The target is a GFA family protein from Roseobacteraceae. Its binding site combines an exposed strand edge, a neighbouring hydrophobic patch and a helix near the C-terminus.

Target sequence: MTLACHCLDCQRMSASAFSLGAMIPASGFRIVKGRPVARPLPGSRRHHFFCPLCMTLLFTKVEGADERVNVRVTLCDDSSWFTPFVETMTQDRLPWAVTPAVHSYDAFPTPAEFQRLLAEFARWGESG

Starting 64-residue minibinder: VVIRDANGNVVFEVDDDDDDDEDDVLILITDENGEPAIIIYLHADPSKRRKIVRKVSPRHLLAV

Co-folded model of the target and the binder:
């Protein structure tokens, strides 16, 4: 599911108004080459992984949520397909930072809301 | 390194030698059928031949 996150951590890590990425099932995520690096911050459940050559942020793993990887999918050569479906943490949003997201959350969706969003995103992605 | 679809067609290729394994990062994202959906490749040496990248559909990066 594609997303834009306005939280302060995402602003800092992206050096931008928000982060752009996708929540990818772990079964569909593979490091084919290279050894991304992370240095977990004390007390943080978010583990950010970087390219060891250029320090580009590649993906984030969250402790206790191992089913998915938050991948910076706009790093692919052609990112023109990308549109955020959901935006989260709009409570931290810079006033001028507007996205075309279909759904907006002041914080994060509840588990029930998350499951509905996943189903809706699947239908949206089928070019319906 | 060569990435192929289910039919054996090359969708991504880069020269693989020992000096580059430490520096390059190649990430493959597949859909629920195991088909290549997104490829992220950082810091290819410009002298390396990165050939035959077929556009893949990311809309099957769904949510389950």
């Amino acid at each position: 599911m594609t997303l834009a996150c306005h939280c302060l951590d995402c602003q800092r890590m992206s050096a931008s108004a928000f982060s752009l990425g996708a929540m990818i099932p772990a079964s569909g995520f593979r490091i084919v080459k290279g050894r991304p690096v992370a240095r977990p911050l004390p007390g943080s459940r978010r583990h950010h992984f970087f390219c060891p050559l250029c320090m580009t942020l590649l993906f984030t793993k969250v402790e206790g949520a191992d089913e998915r990887v938050n991948v910076r999918v706009t790093l692919c050569d052609d990112s023109s397909w990308f549109t955020p479906f959901v935006e989260t943490m709009t409570q931290d949003r810079l006033p001028w930072a507007v996205t075309p997201a279909v759904h907006s959350y002041d914080a994060f969706p509840t588990p029930a809301e998350f499951q509905r969003l996943l189903a809706e995103f699947a239908r949206w992605g089928e070019s319906g | 390194v060569v990435i192929r679809d289910a039919n054996g067609n090359v969708v991504f290729e880069v020269d693989d030698d020992d000096d580059d394994d430490e520096d390059d990062v190649l990430i493959l994202i597949t859909d629920e059928n195991g088909e290549p959906a997104i490829i992220i490749y950082l810091h290819a040496d410009p002298s390396k031949r990165r050939k035959i990248v077929r556009k893949v559909s990311p809309r099957h990066l769904l949510a389950v």

Binder residues 26 to 30 pair with the target backbone between Gly28 and Lys33, while the binder's helix reaches target Trp81 and Phe121. All structures and binding outcomes here are computed, not measured. Mutations are always in the binder, and each mutant is built on and compared with the best design so far.

Asp19Glu + Arg50Lys changes a loop residue and a strand residue, neither in steady contact with the target. The predicted call is no real change in binding. Both replacements keep their charge and stay off the interface.

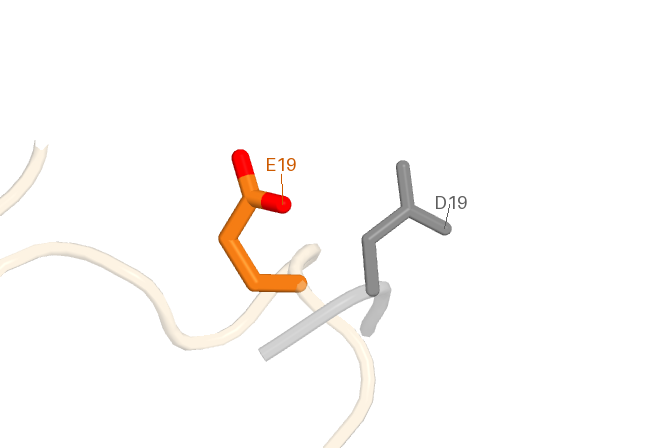
Asp19Glu, with the old side chain gray and the new one orange; target residues, blue in other close-ups, are too distant to appear. Only one of the repeated predictions is pictured each time, with dashes for its possible hydrogen bonds; some don't hold up in repeat predictions, and the text doesn't count them.

Asp16Thr + Ile27Arg + Ala63Gln replaces a strand isoleucine nestled against target Phe29, Leu58 and Phe59, plus residues grazing target Lys33 and Leu118. This mutant is predicted to be strongly affinity-lowering. No reliable bound pose emerges. Forcing a charge into a hydrophobic patch is the likeliest cause, though Ile27Arg is not tested alone.

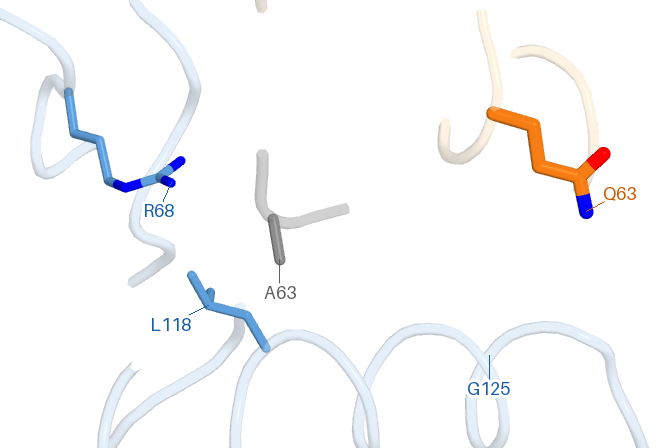
Ala63Gln laid onto the earlier pose, with target Arg68, Leu118 and Gly125.

Asp24Val + Arg50Lys alters a strand aspartate lying against target Lys33, along with the noncontacting arginine. Predicted binding strength seems level with the best design so far. Valine also rests on that lysine, suggesting the contact needs no acid.

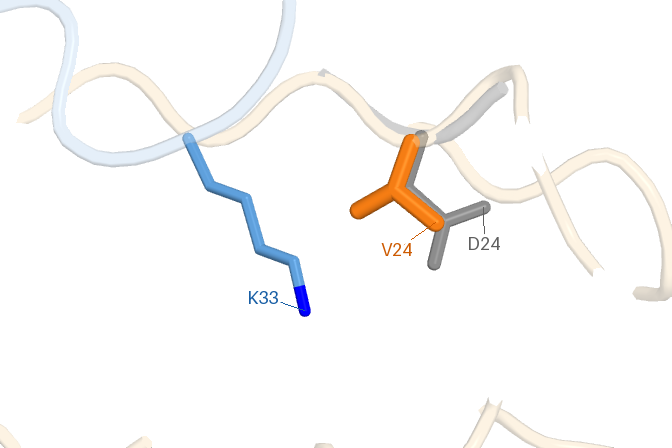
Asp24Val beside target Lys33.

Leu42Met + Arg50Lys + Val56Ser involves one interface residue, a strand leucine touching target Cys51, Thr56 and Leu58. Modelled affinity comes out even. Methionine keeps the same partners, as one might expect of a similarly sized hydrophobic side chain.

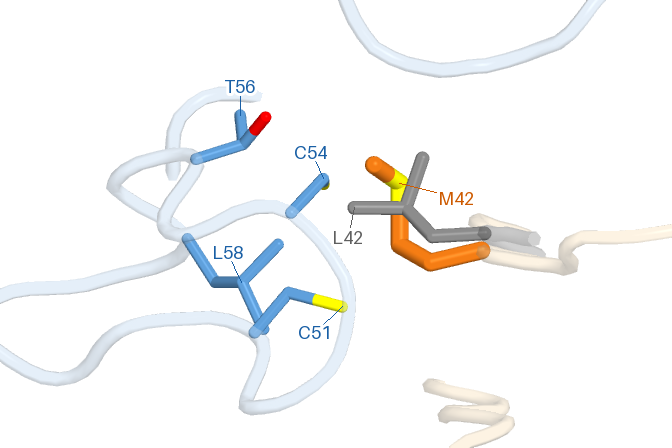
Leu42Met with target Cys51, Cys54, Thr56 and Leu58.

Leu28Phe + Arg59Asn + Leu62Tyr changes a strand residue paired with target Arg30 and helix residues touching target Gly125 and Phe121. Engagement with the target is predicted to fade. The backbone pairing survives and the tyrosine adds target Ala122, but the asparagine only skims Gly125, and contacts with target Leu53 and Cys76 disappear elsewhere. No single mutation can be blamed.

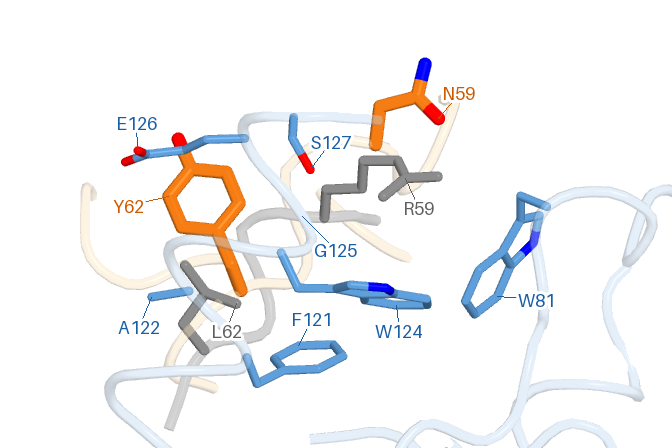
Leu62Tyr and Arg59Asn near target Trp81, Phe121, Ala122 and Gly125.

Asp21Glu + Glu22Gln sits in a loop where only the aspartate brushes target Lys33. With both in the sequence, computed affinity is essentially unchanged. The faint lysine contact simply passes to binder position 22.

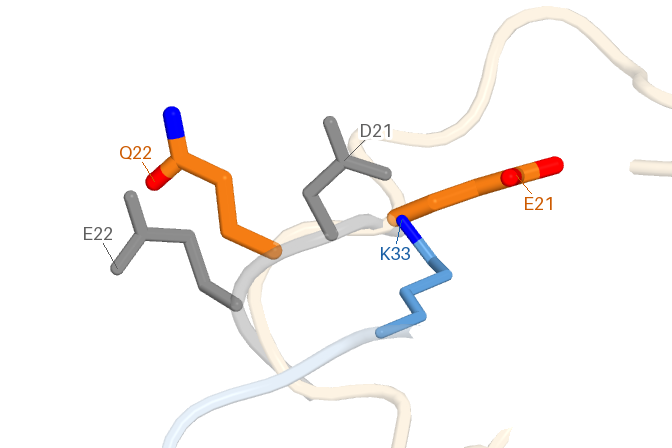
Asp21Glu and Glu22Gln near target Lys33, with the old binder laid onto the new pose.

Ile29Tyr + Ile38Asp replaces strand isoleucines, the first touching target Ile24 and Val71, the second target Val73, Cys76 and Trp81. The prediction is reduced binding. The tyrosine extends to target Val73 and Cys76, while the aspartate retains only Cys76. The binder shifts, and its Leu42 loses target Cys51 and Leu58. Extra bulk, a charge on a hydrophobic surface, or both may be responsible.

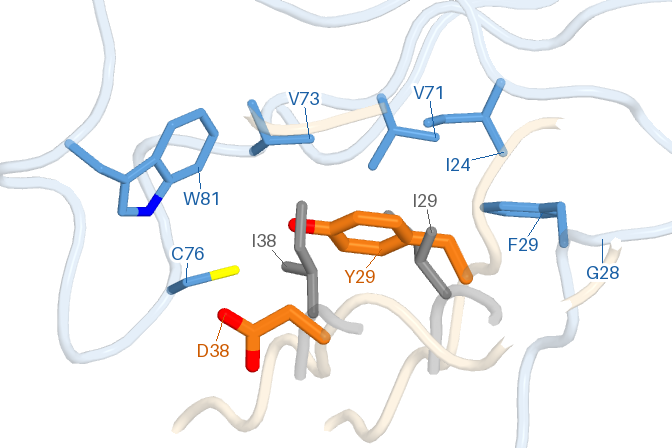
Ile29Tyr and Ile38Asp among target Ile24, Val71, Val73, Cys76 and Trp81.

Thr30Val + Arg59Pro changes a strand residue paired with target Gly28 and the helix residue against target Gly125. The mutant is predicted to be affinity-preserving. Valine keeps the backbone hydrogen bond and leans on target Gly28 and Arg30, while proline only grazes the target helix. Small gains and losses may cancel.

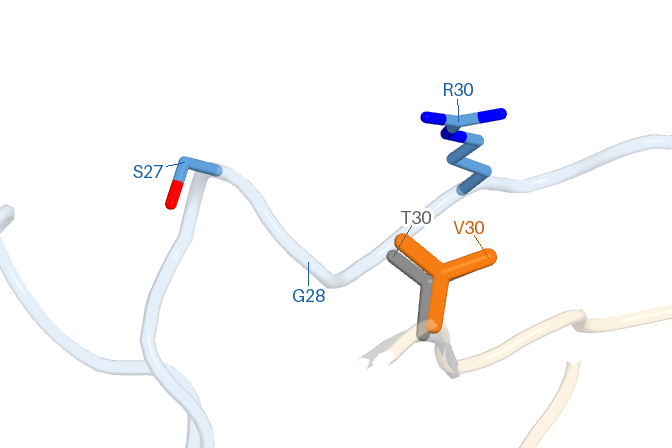
Thr30Val with target Ser27, Gly28 and Arg30.

Leu26Lys + Arg50Lys replaces the noncontacting arginine and a strand leucine that both pairs with and covers target Val32 and Lys33. Predicted binding strength seems lower than for the best design so far. The backbone bonds hold, but binder Lys26 loses the packing against target Val32 and puts a positive charge near target Lys33. Since Arg50Lys appears in several neutral mutants, Leu26Lys is the probable cause.

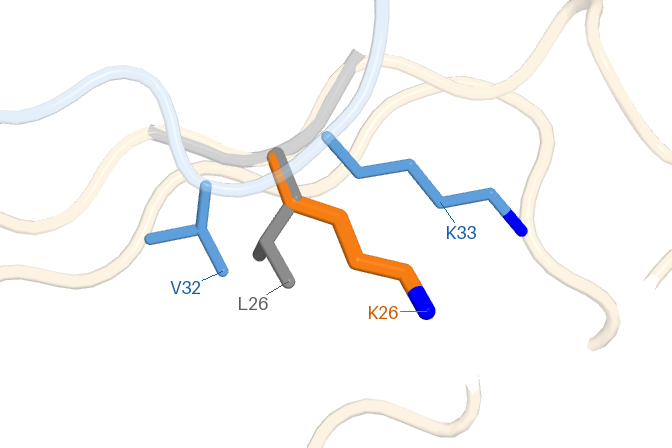
Leu26Lys beside target Val32 and Lys33.

Asp16Glu + Pro58Leu + Val64Gln alters a loop residue grazing target Lys33, a helix proline on target Trp81, and the terminal residue, whose backbone bonds to target Arg68. Modelled affinity comes out ahead, so this mutant replaces the starting design as the best so far. Leucine stays on the tryptophan, and glutamine keeps the backbone bond while adding target Pro25. Binder Lys51 also gains target Leu75 and Cys76, although binder Ile38 loosens its hold. Leucine's better fit to a helix and the added terminal contact could both contribute.

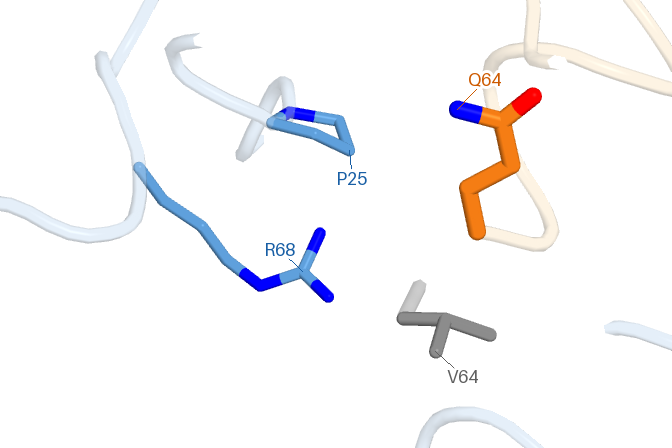
Val64Gln with target Pro25 and Arg68.

Ile27Gln + Ile38Trp + His43Val changes the isoleucine seated among target Phe29, Ile31, Leu58 and Phe59, plus strand residues lightly touching target Val73, Cys76 and Leu53. Engagement is predicted to fall sharply, and the binder can no longer be placed with confidence. A polar group at binder position 27 is again a suspect, though the bulky tryptophan could also interfere.

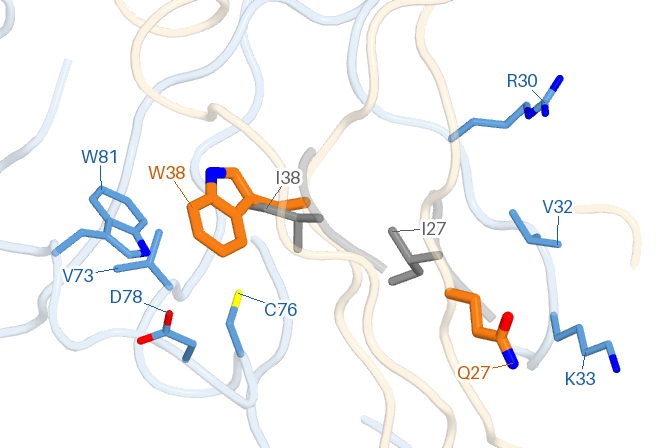
Ile38Trp and Ile27Gln, shown with target Arg30, Val32, Val73, Cys76 and Trp81.

Ile40Met + Lys51Val replaces strand residues that both touch target Leu75. The lysine also meets target Cys76 and holds target Asp77 through backbone bonds and a salt bridge. Once these mutations are in, expected affinity is higher, and both carry forward. Methionine reaches target Leu58, which binder Leu42 also contacts again. Valine gives up the salt bridge but keeps the backbone bonds and the contacts with target Leu75 and Cys76. Better hydrophobic packing or valine's preference for strands may explain the gain.

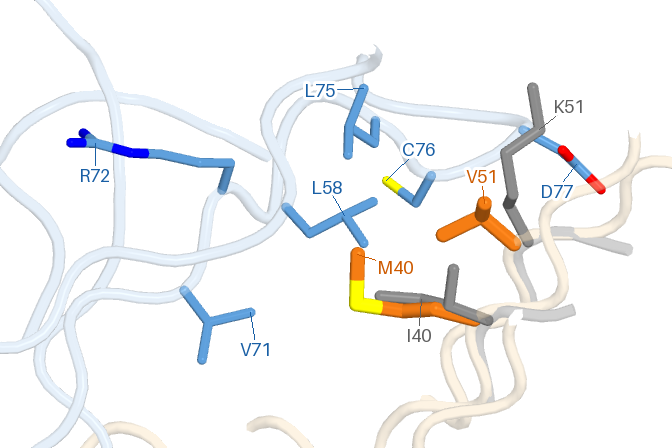
Lys51Val and Ile40Met with target Leu58, Leu75, Cys76 and Asp77.

Asp24Val + Arg59His changes an aspartate now salt-bridged to target Lys33 and a helix arginine just reaching target Gly125. The predicted call is enhanced binding, making this the best design so far. Histidine lies against target Phe121, Ala122 and Gly125 and hydrogen-bonds to the Ala122 backbone. Valine stays on target Lys33, whose salt bridge passes to binder Asp21. Asp24Val was part of a neutral mutant earlier, so the histidine's snug fit is the likelier contributor, though the background has changed.

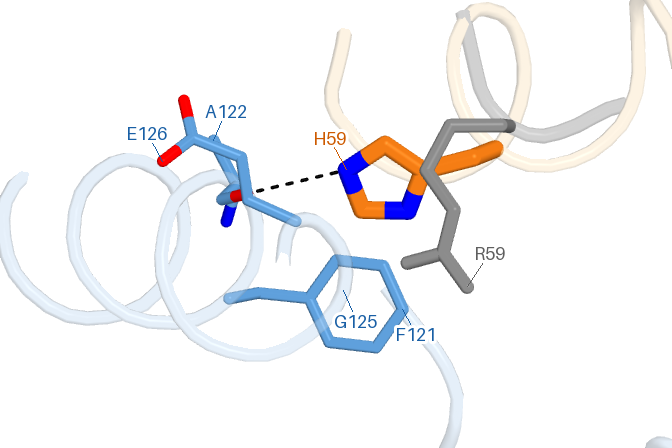
Arg59His with target Phe121, Ala122, Gly125 and Glu126.

Ala6Lys + Lys55Ser alters a noncontacting loop residue and a helix lysine that salt-bridges target Asp78 and touches target Trp81. The mutant is computed to be affinity-preserving. Neither new residue holds a target contact, so that salt bridge appears dispensable, as solvent-exposed ones often are.

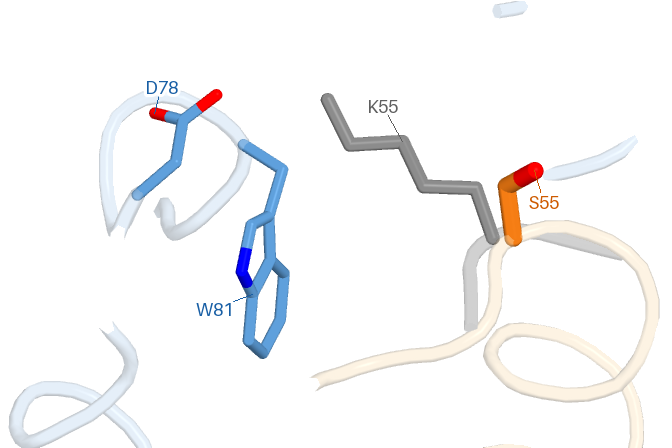
Lys55Ser with target Asp78 and Trp81.

Glu13Gln + Ser47Ala + Val56Ser changes strand, loop and helix positions with no lasting target contact. Predicted binding strength seems level with the best design so far. The replacements likewise stay clear of the target.

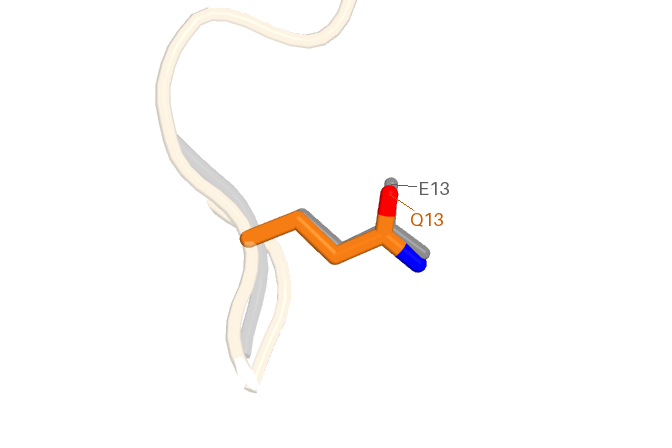
Glu13Gln, with no target residue near enough to draw.

Ile29Val + Leu61Asp + Gln64Met replaces a strand residue on target Phe29 and Val71, a helix residue on target Ile24, and the terminal residue on target Pro25 and Arg68. Modelled affinity comes out behind. The shorter valine trades target Val71 for Ile24, and the other two positions lose their contacts. Aspartate is plausibly a poor partner for a hydrophobic isoleucine, but the effects cannot be separated.

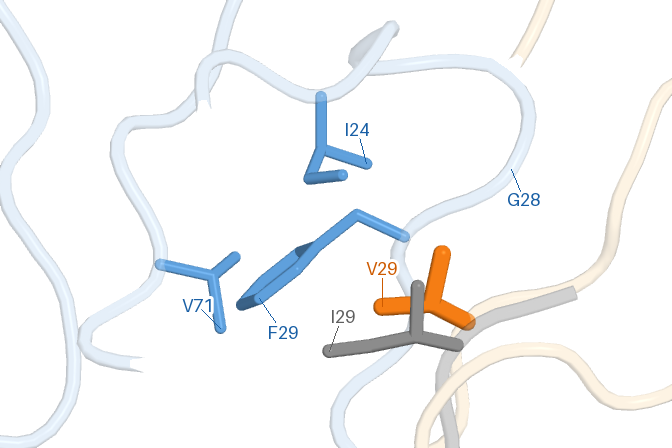
Ile29Val with target Ile24, Gly28, Phe29 and Val71.

Glu16Ser + Leu61Phe + Ala63Phe changes a loop residue brushing target Lys33 and helix residues on target Ile24 and Ala122. Engagement is expected to weaken. Binder Phe61 keeps target Ile24, and Phe63 spreads over target Phe121, Ala122 and Gly125. However, binder His59 loses its hydrogen bond, and binder Arg49 its salt bridge to target Asp77. The larger rings may disturb how the helix sits.

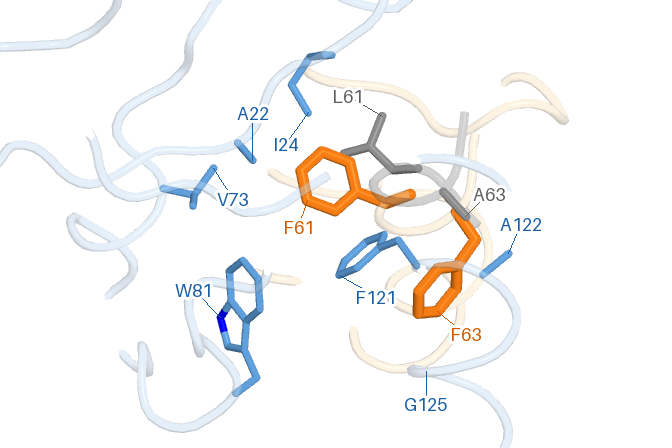
Ala63Phe and Leu61Phe near target Ile24, Trp81, Phe121, Ala122 and Gly125.

Glu16Asp + Val24Asn + Ala37Val alters residues that graze and rest on target Lys33, respectively, plus a noncontacting strand alanine. With these in place, predicted affinity is about the same. Asparagine lightly touches target Lys33, Gly34 and Leu53, and the others make no steady contact. Binder position 24 again looks tolerant.

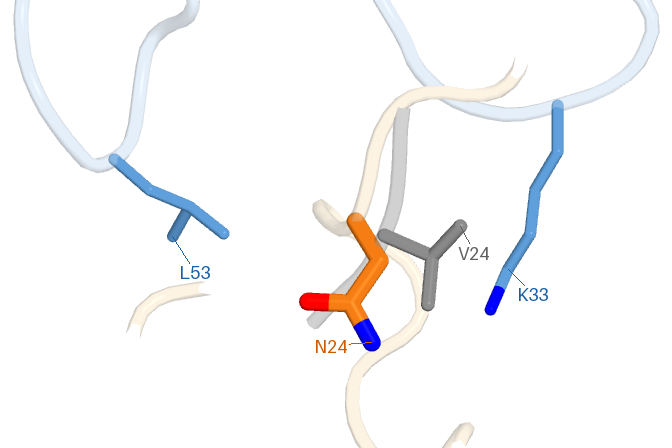
Val24Asn with target Lys33 and Leu53.

The best design overall carries Asp16Glu + Asp24Val + Ile40Met + Lys51Val + Pro58Leu + Arg59His + Val64Gln, and is predicted to bind far better than the start, with a confidently modelled interface.

Final sequence: VVIRDANGNVVFEVDEDDDDDEDVVLILITDENGEPAIIMYLHADPSKRRVIVRKVSLHHLLAQ

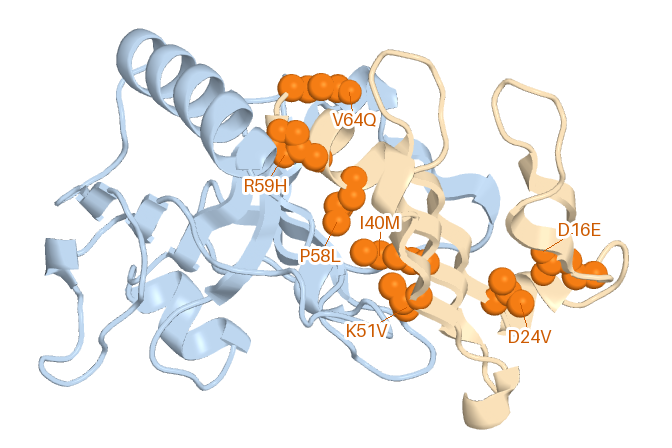
The final complex, with the target pale blue, the binder pale orange and side chains that differ from the start as orange spheres.

The predictions favor a binder that pairs its backbone with the target's strand edge and backs that pairing with hydrophobic side chains: Leu26 on target Val32, Ile27 among target Phe29, Ile31 and Phe59, and Ile29 on target Val71. Beside them, Ile38 covers target Val73, and either leucine or methionine at 42 suits target Cys51 and Leu58. Val51, favored together with Met40, pairs with target Asp77.

Along the binder's helix, the favored arrangement puts Leu58 and Leu62 on target Trp81, Leu61 on target Ile24 and His59 against target Phe121 and Ala122, with the terminal Gln64 by target Pro25 and Arg68. Binder positions 24 and 55 and the noncontacting sites tested tolerate change.

The things to avoid, inferred from combined mutations, are above all a polar or charged residue at 27, then a positive charge at 26, acids at 38 or 61, and large aromatic rings at 29 or 61 to 63.